Editing a minibinder against the TrpR-like protein YerC/YecD

The target is the TrpR-like protein YerC/YecD from Bacillota.

Target sequence: MKELLANRETRQLLEAVLQLHSIDEAAAFFADIGTVAELKSLAQRLEVARLLKSNATYAQIEALTGASTATISRVKRFLQYGAGGYELILPRLPE

Starting binder: SYSFEYFDDLFDENITDPEDKAEALDLLDQAADYEDEGDEEATQAVFEQIRALIERVKAEAAQ

Structure prediction before any mutation:
Amino acid sequence: MKELLANRETRQLLEAVLQLHSIDEAAAFFADIGTVAELKSLAQRLEVARLLKSNATYAQIEALTGASTATISRVKRFLQYGAGGYELILPRLPE
Amino acid sequence: SYSFEYFDDLFDENITDPEDKAEALDLLDQAADYEDEGDEEATQAVFEQIRALIERVKAEAAQ
Repeated sequence: MKELLANRETRQLLEAVLQLHSIDEAAAFFADIGTVAELKSLAQRLEVARLLKSNATYAQIEALTGASTATISRVKRFLQYGAGGYELILPRLPE
Repeated sequence: SYSFEYFDDLFDENITDPEDKAEALDLLDQAADYEDEGDEEATQAVFEQIRALIERVKAEAAQ
């Protein structure tokens, strides 16, 4: 965590994210900076995390998201032992 | 054969010591990398190492 914030370019990216104030602004920024594949991968991991917190099985998550069991395992690892980012953001999202 | 879900469950059930936890998490990460590369033989070889780790942890807990 602290090493990420020490990198100036990484810090600038995070500061840019903090300046987004609507879904339309976020869509414009991420559409410019990311590829379709990158955005789909990030969106998939977030949905996997949400389903894991709802006690979905790996089979259900694969069917709903297309994520591999390796991806599901990695997301579960970060939910349990990561930086707390999933736990922080998921309850703040609209249903 | 072995799956990520099987070992994720065994990890949750059996591994509490921080050093064993770090070893198991590293092995799971290696297995995930091999699976993403499509190297099924390497994936299964790492799963065998995880199985051996869990058996060692269980044996130590039974003392």

Every structure and binding outcome described here comes from computation, not from experimental measurement.

Round 1. Q: The starting binder has no reliable modelled position on the target, so its contacts are unknown. What does D12->H in its first helix do? A: It is predicted to weaken binding and is dropped. The variant cannot be placed reliably either, leaving no contacts to explain the result.

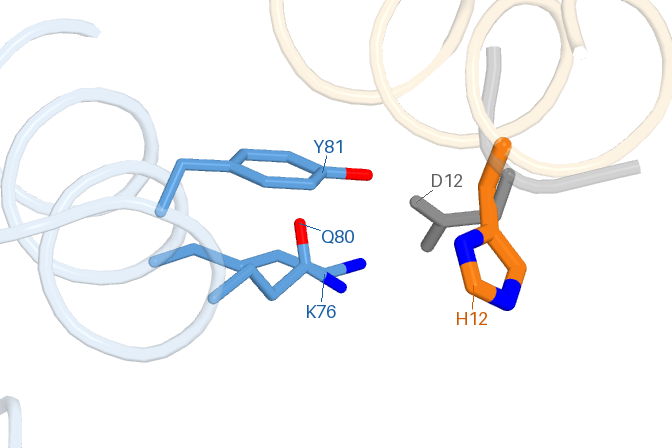
D12->H is shown with target K76, Q80 and Y81, with the old side chain gray, the new one orange and target residues blue. Only one of the repeated predictions is pictured each time, with dashes for its possible hydrogen bonds; the text follows the consensus of the predictions, so the two can differ.

Round 2. Q: Binder D33, in helix 2, also has no assignable contacts. How does D33->Q fare? A: Predicted affinity falls, and the starting design stays. The binder's placement remains uncertain, so a role for the lost negative charge is only a guess.

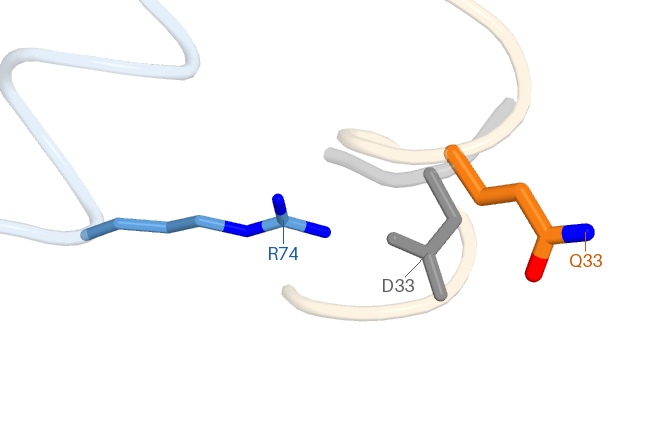
D33->Q is shown with target R74.

Round 3. Q: D8->W replaces an acid in helix 1, again without known partners, with a large aromatic ring. What follows? A: Predicted affinity rises sharply, making this the best design so far. The binder now takes a well-defined position, with its W8 hydrogen-bonding to target S73 and lying against target S73, K76, R77 and Y81. The broad indole probably anchors it by covering the hydrocarbon parts of these side chains while offering a hydrogen-bond donor.

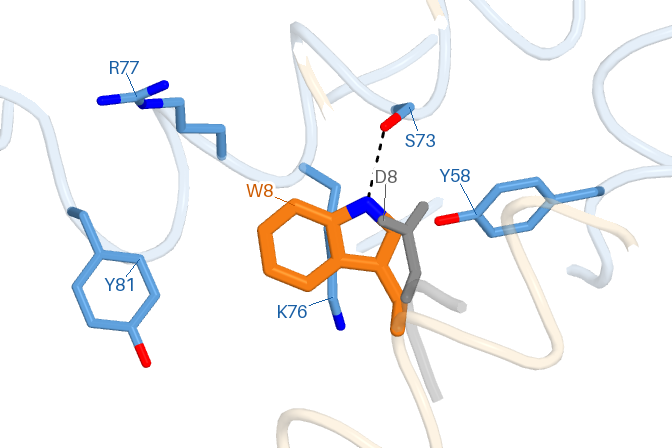
D8->W is shown with target Y58, S73, K76, R77 and Y81.

Round 4. Q: Binder A22, in helix 2, makes no lasting contact with the target. What is the effect of A22->K? A: The edit is predicted to strengthen binding and is kept. The lysine finds no lasting partner either, but binder D26 gains a salt bridge to target R77. The benefit may be indirect, through a shift in how helix 2 sits.

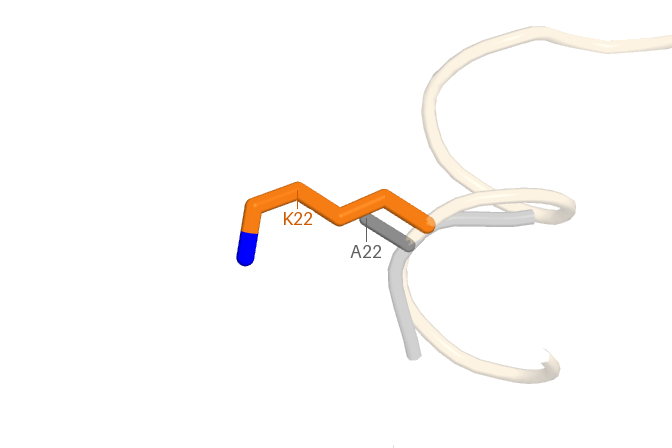
A22->K is shown, with no target residue near enough to draw.

Round 5. Q: Binder E35, in helix 2, rests against target A70. What happens when E35->D shortens it? A: Predicted affinity is essentially unchanged, and glutamate stays. Aspartate still reaches target A70, suggesting that this contact does not need the extra length.

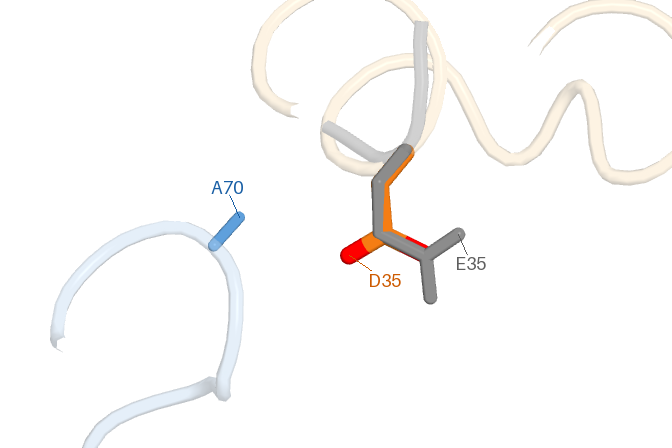
E35->D is shown with target A70.

Round 6. Q: Binder L25, in helix 2, lies against target R77 and Y81, and its backbone hydrogen-bonds to that arginine. How does L25->M compare? A: Predicted affinity rises, and the edit joins the best design so far. Methionine keeps the same contacts, while binder K21 comes against target Y81 and binder D29 stops packing against target R77. The flexible, unbranched chain may fit this surface more easily.

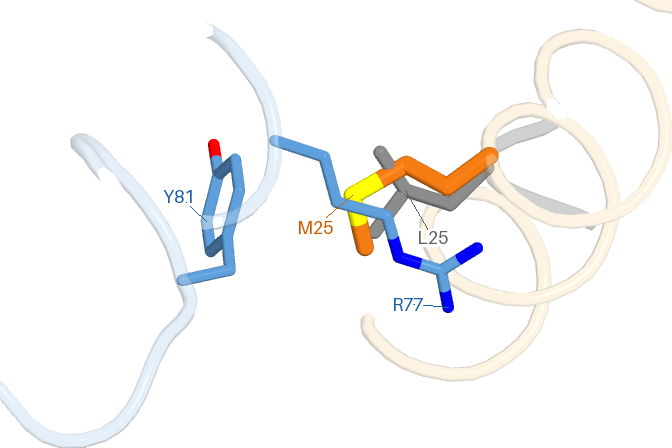
L25->M is shown with target R77 and Y81.

Round 7. Q: Binder F4, in helix 1, covers target T69, A70 and S73. What does F4->L do? A: It is predicted to weaken binding greatly and is discarded. Leucine retains target T69 and S73, but both it and binder E35 lose target A70. Binder A32 loses its contacts with target R74, although binder D29 regains packing with target R77. The larger, flat ring probably fills the space over these small residues and helps seat both helices.

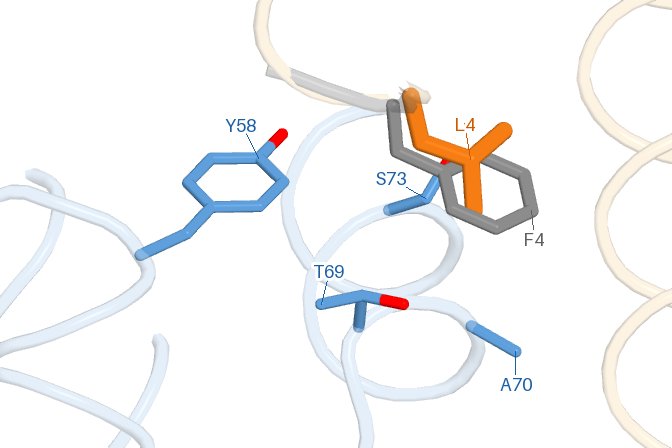
F4->L is shown with target Y58, T69, A70 and S73.

Round 8. Q: Binder A32, in helix 2, touches target A70 and R74, with a hydrogen bond from its backbone to the arginine. What comes of A32->Q? A: Predicted affinity falls steeply, so alanine stays. The binder no longer has a dependable placement, perhaps because glutamine needs more room than this site allows.

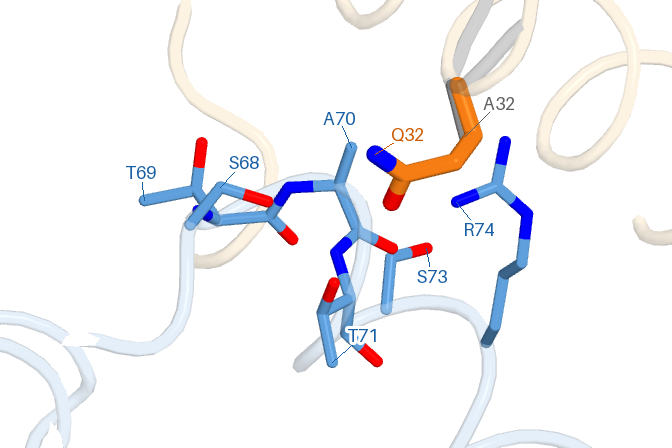
A32->Q is laid onto the earlier design's pose, with target S68, T69, A70, T71, S73 and R74.

Round 9. Q: Binder F11, in helix 1, leans on target Y81. How does F11->V fare? A: A large fall in predicted affinity rules it out. Valine makes no persistent target contact, and binder D12 loses its salt bridge to target K76. Binder W8 leaves target S73 and picks up target Q80 and Y81. Valine seems too short to reach the tyrosine, which may unsettle its neighbours.

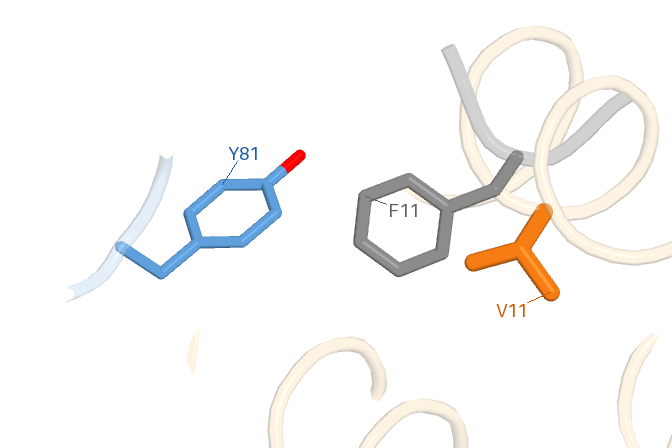
F11->V is shown with target Y81.

Round 10. Q: In the best design so far, binder W8 lies against target S73, K76 and R77 and hydrogen-bonds to the serine. What does W8->D do in this setting? A: It is predicted to weaken binding severely, and tryptophan remains. Aspartate touches target S73, hydrogen-bonds to target Y58 and S73, and forms a salt bridge with target R77, while binder D29 gains bonds to target R74. However, binder M25 and D26 lose their bonds to target R77, and binder E5 loses its hydrogen bond to the backbone of target Y58. The new polar links apparently cannot replace the indole's broad coverage.

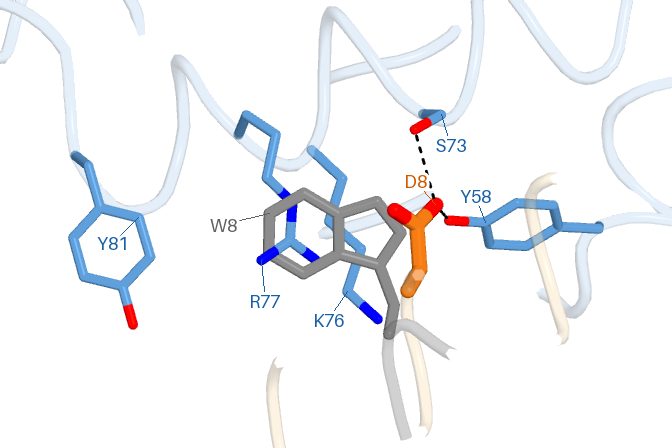
W8->D is shown with target Y58, S73, K76, R77 and Y81.

Round 11. Q: W8->Y puts a different aromatic in place of the indole on target S73, K76 and R77. What is the result? A: Predicted affinity falls sharply, and the edit is dropped. Tyrosine touches target K76, R77 and Q80, hydrogen-bonding to the glutamine and to the backbones of the other two. Binder S1, D9 and D12 gain polar contacts, but binder F4, E5 and F11 lose contacts with target S73, Y58 and Y81, respectively. The site seems to depend on tryptophan's particular shape and donor position.

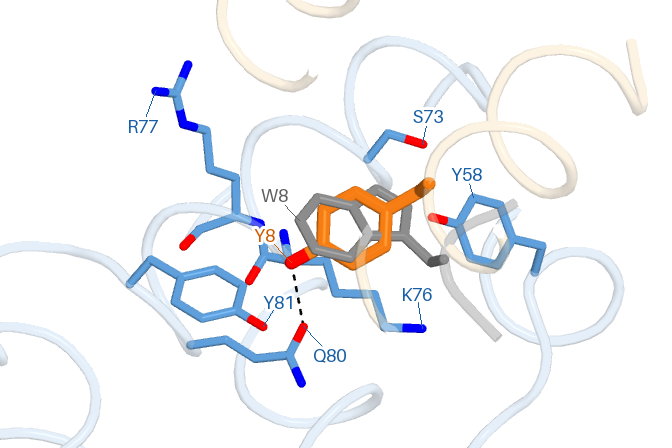
W8->Y is shown with target Y58, S73, K76, R77, Q80 and Y81.

Round 12. Q: E35->M makes the binder side chain beside target A70 nonpolar. How does the design respond? A: Predicted binding holds about level, and the edit is not adopted. Methionine makes the same contact, so a negative charge appears unnecessary here.

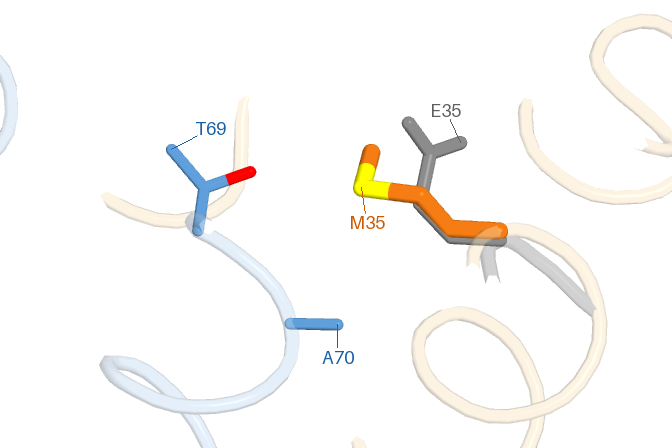
E35->M is shown with target T69 and A70.

Round 13. Q: F11->Y adds a hydroxyl to the binder ring that meets target Y81. What follows? A: The edit is predicted to weaken binding greatly and is set aside. The ring still meets target Y81 and adds a hydrogen bond to it, while binder K21 loses that residue and binder D29 packs against target R77. These contacts do not explain so large a loss, though partly burying the hydroxyl may cost more than its bond returns.

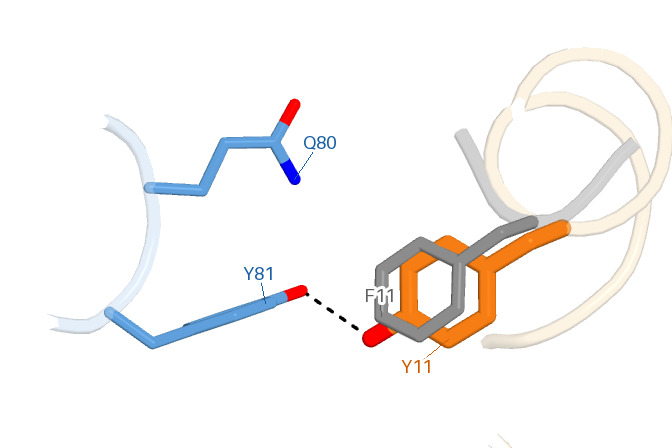
F11->Y is shown with target Q80 and Y81.

Round 14. Q: Binder A32 sits against target A70 and R74. What does A32->F do there? A: Predicted affinity drops a long way, and alanine is retained. Phenylalanine contacts target S73, R74 and R77, but the contact with target A70 and the backbone bond to target R74 are gone. Binder W8 loses target S73, and binder E5 loses its bond to target Y58. The ring probably pushes the binder out of its close fit.

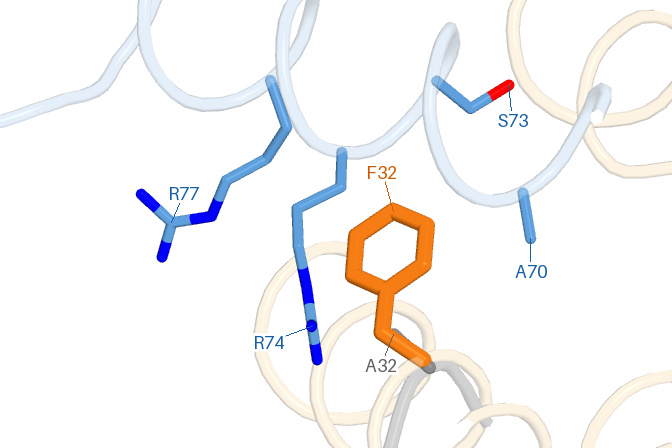
A32->F is shown with target A70, S73, R74 and R77, with the old binder laid onto the new pose.

Round 15. Q: How does A32->Y fare at the same site on target A70 and R74? A: It is predicted to weaken binding heavily and is rejected. No trustworthy placement emerges. Alongside glutamine and phenylalanine, this suggests that bulk is the obstacle, whatever its polarity.

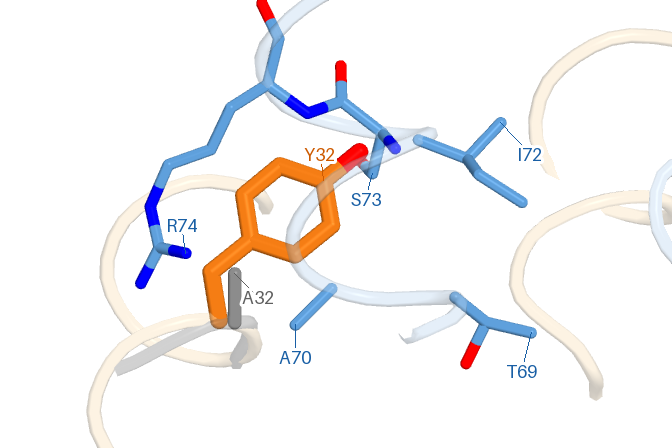
A32->Y is laid onto the earlier design's pose, with target T69, A70, I72, S73 and R74.

Round 16. Q: E35->N puts a short, neutral amide where the binder's glutamate touches target A70. What happens? A: Predicted affinity falls steeply, so glutamate stays. The binder's position becomes uncertain, and contacts offer no explanation. Since aspartate and methionine are tolerated, neither shortening nor loss of charge alone accounts for this.

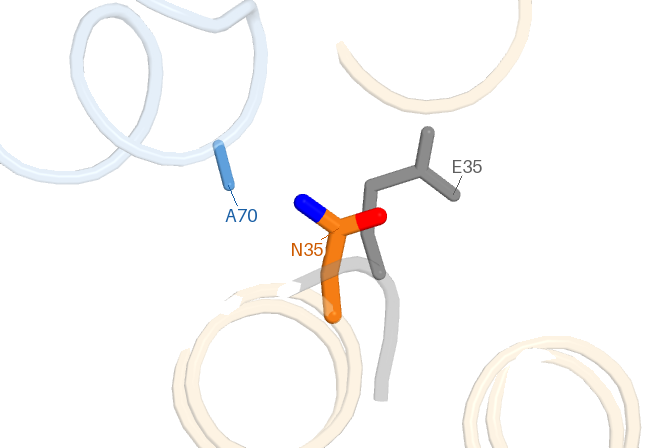
E35->N is shown with target A70.

Round 17. Q: Binder D12, in helix 1, forms a salt bridge with target K76 and a hydrogen bond with target Q80. What is the effect of D12->T? A: Binding is predicted to be much weaker, and the edit is dropped. Threonine holds neither partner. Binder K21 loses target Y81, while binder W8 gains it and binder D29 packs against target R77. Losing the carboxylate that pairs with the target lysine is the likely cause, which would also fit the earlier histidine result.

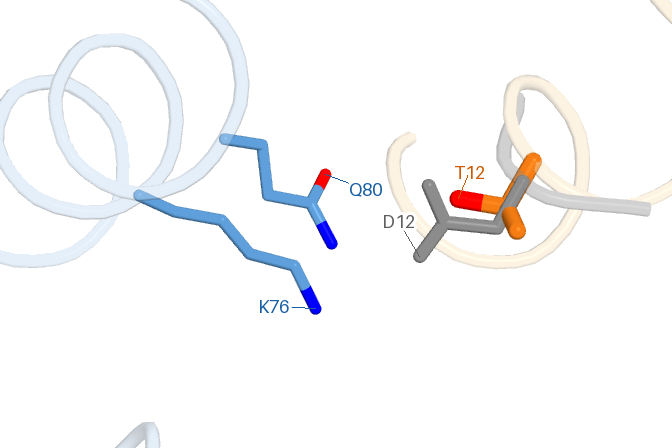
D12->T is shown with target K76 and Q80.

Round 18. Q: Binder D29, in helix 2, makes a salt bridge to target R77. How does the similarly shaped, neutral D29->N compare? A: Predicted affinity falls sharply, and aspartate stays. Asparagine only grazes target R74 and R77. With size nearly unchanged, the missing charge is the probable reason.

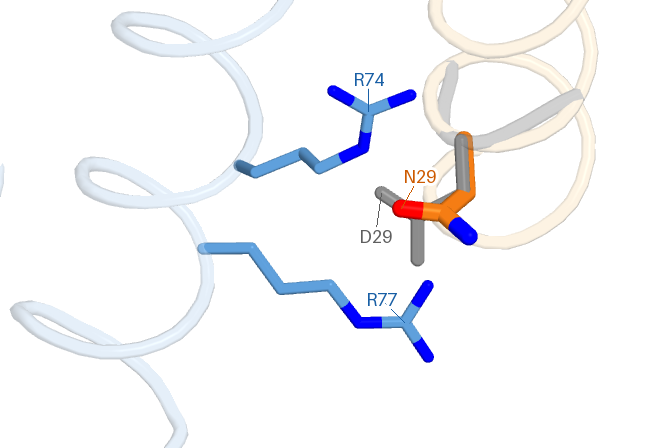
D29->N is shown with target R74 and R77.

The best design overall carries D8->W + A22->K + L25->M. Its interface is modelled with confidence, and its predicted affinity is far above that of the start.

Final binder: SYSFEYFWDLFDENITDPEDKKEAMDLLDQAADYEDEGDEEATQAVFEQIRALIERVKAEAAQ

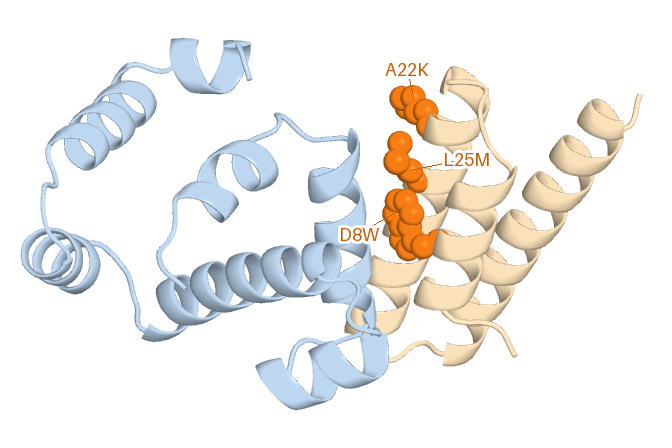
The whole final complex is shown with the target pale blue, the binder pale orange and side chains that differ from the start as orange spheres.

Against this target, the predictions favor three particular aromatics along binder helix 1: F4 over target T69, A70 and S73, W8 across target S73, K76 and R77, and F11 against target Y81. On binder helix 2, they favor a small A32 beside target A70 and R74, a flexible M25 on target R77 and Y81, and K22, whose benefit appears indirect.

They also favor acids facing the target's basic residues, especially binder D12 for target K76 and binder D29 for target R77. Binder D26 also pairs with target R77, and binder D33 and D36 with target R74, though no edit tests these pairs in the final arrangement. Binder position 35 accepts glutamate, aspartate or methionine. In the binder, the predictions argue against asparagine at 35, bulk at 32, neutral replacements at 12 or 29, and swapping the three aromatics, even for residues that add hydrogen bonds.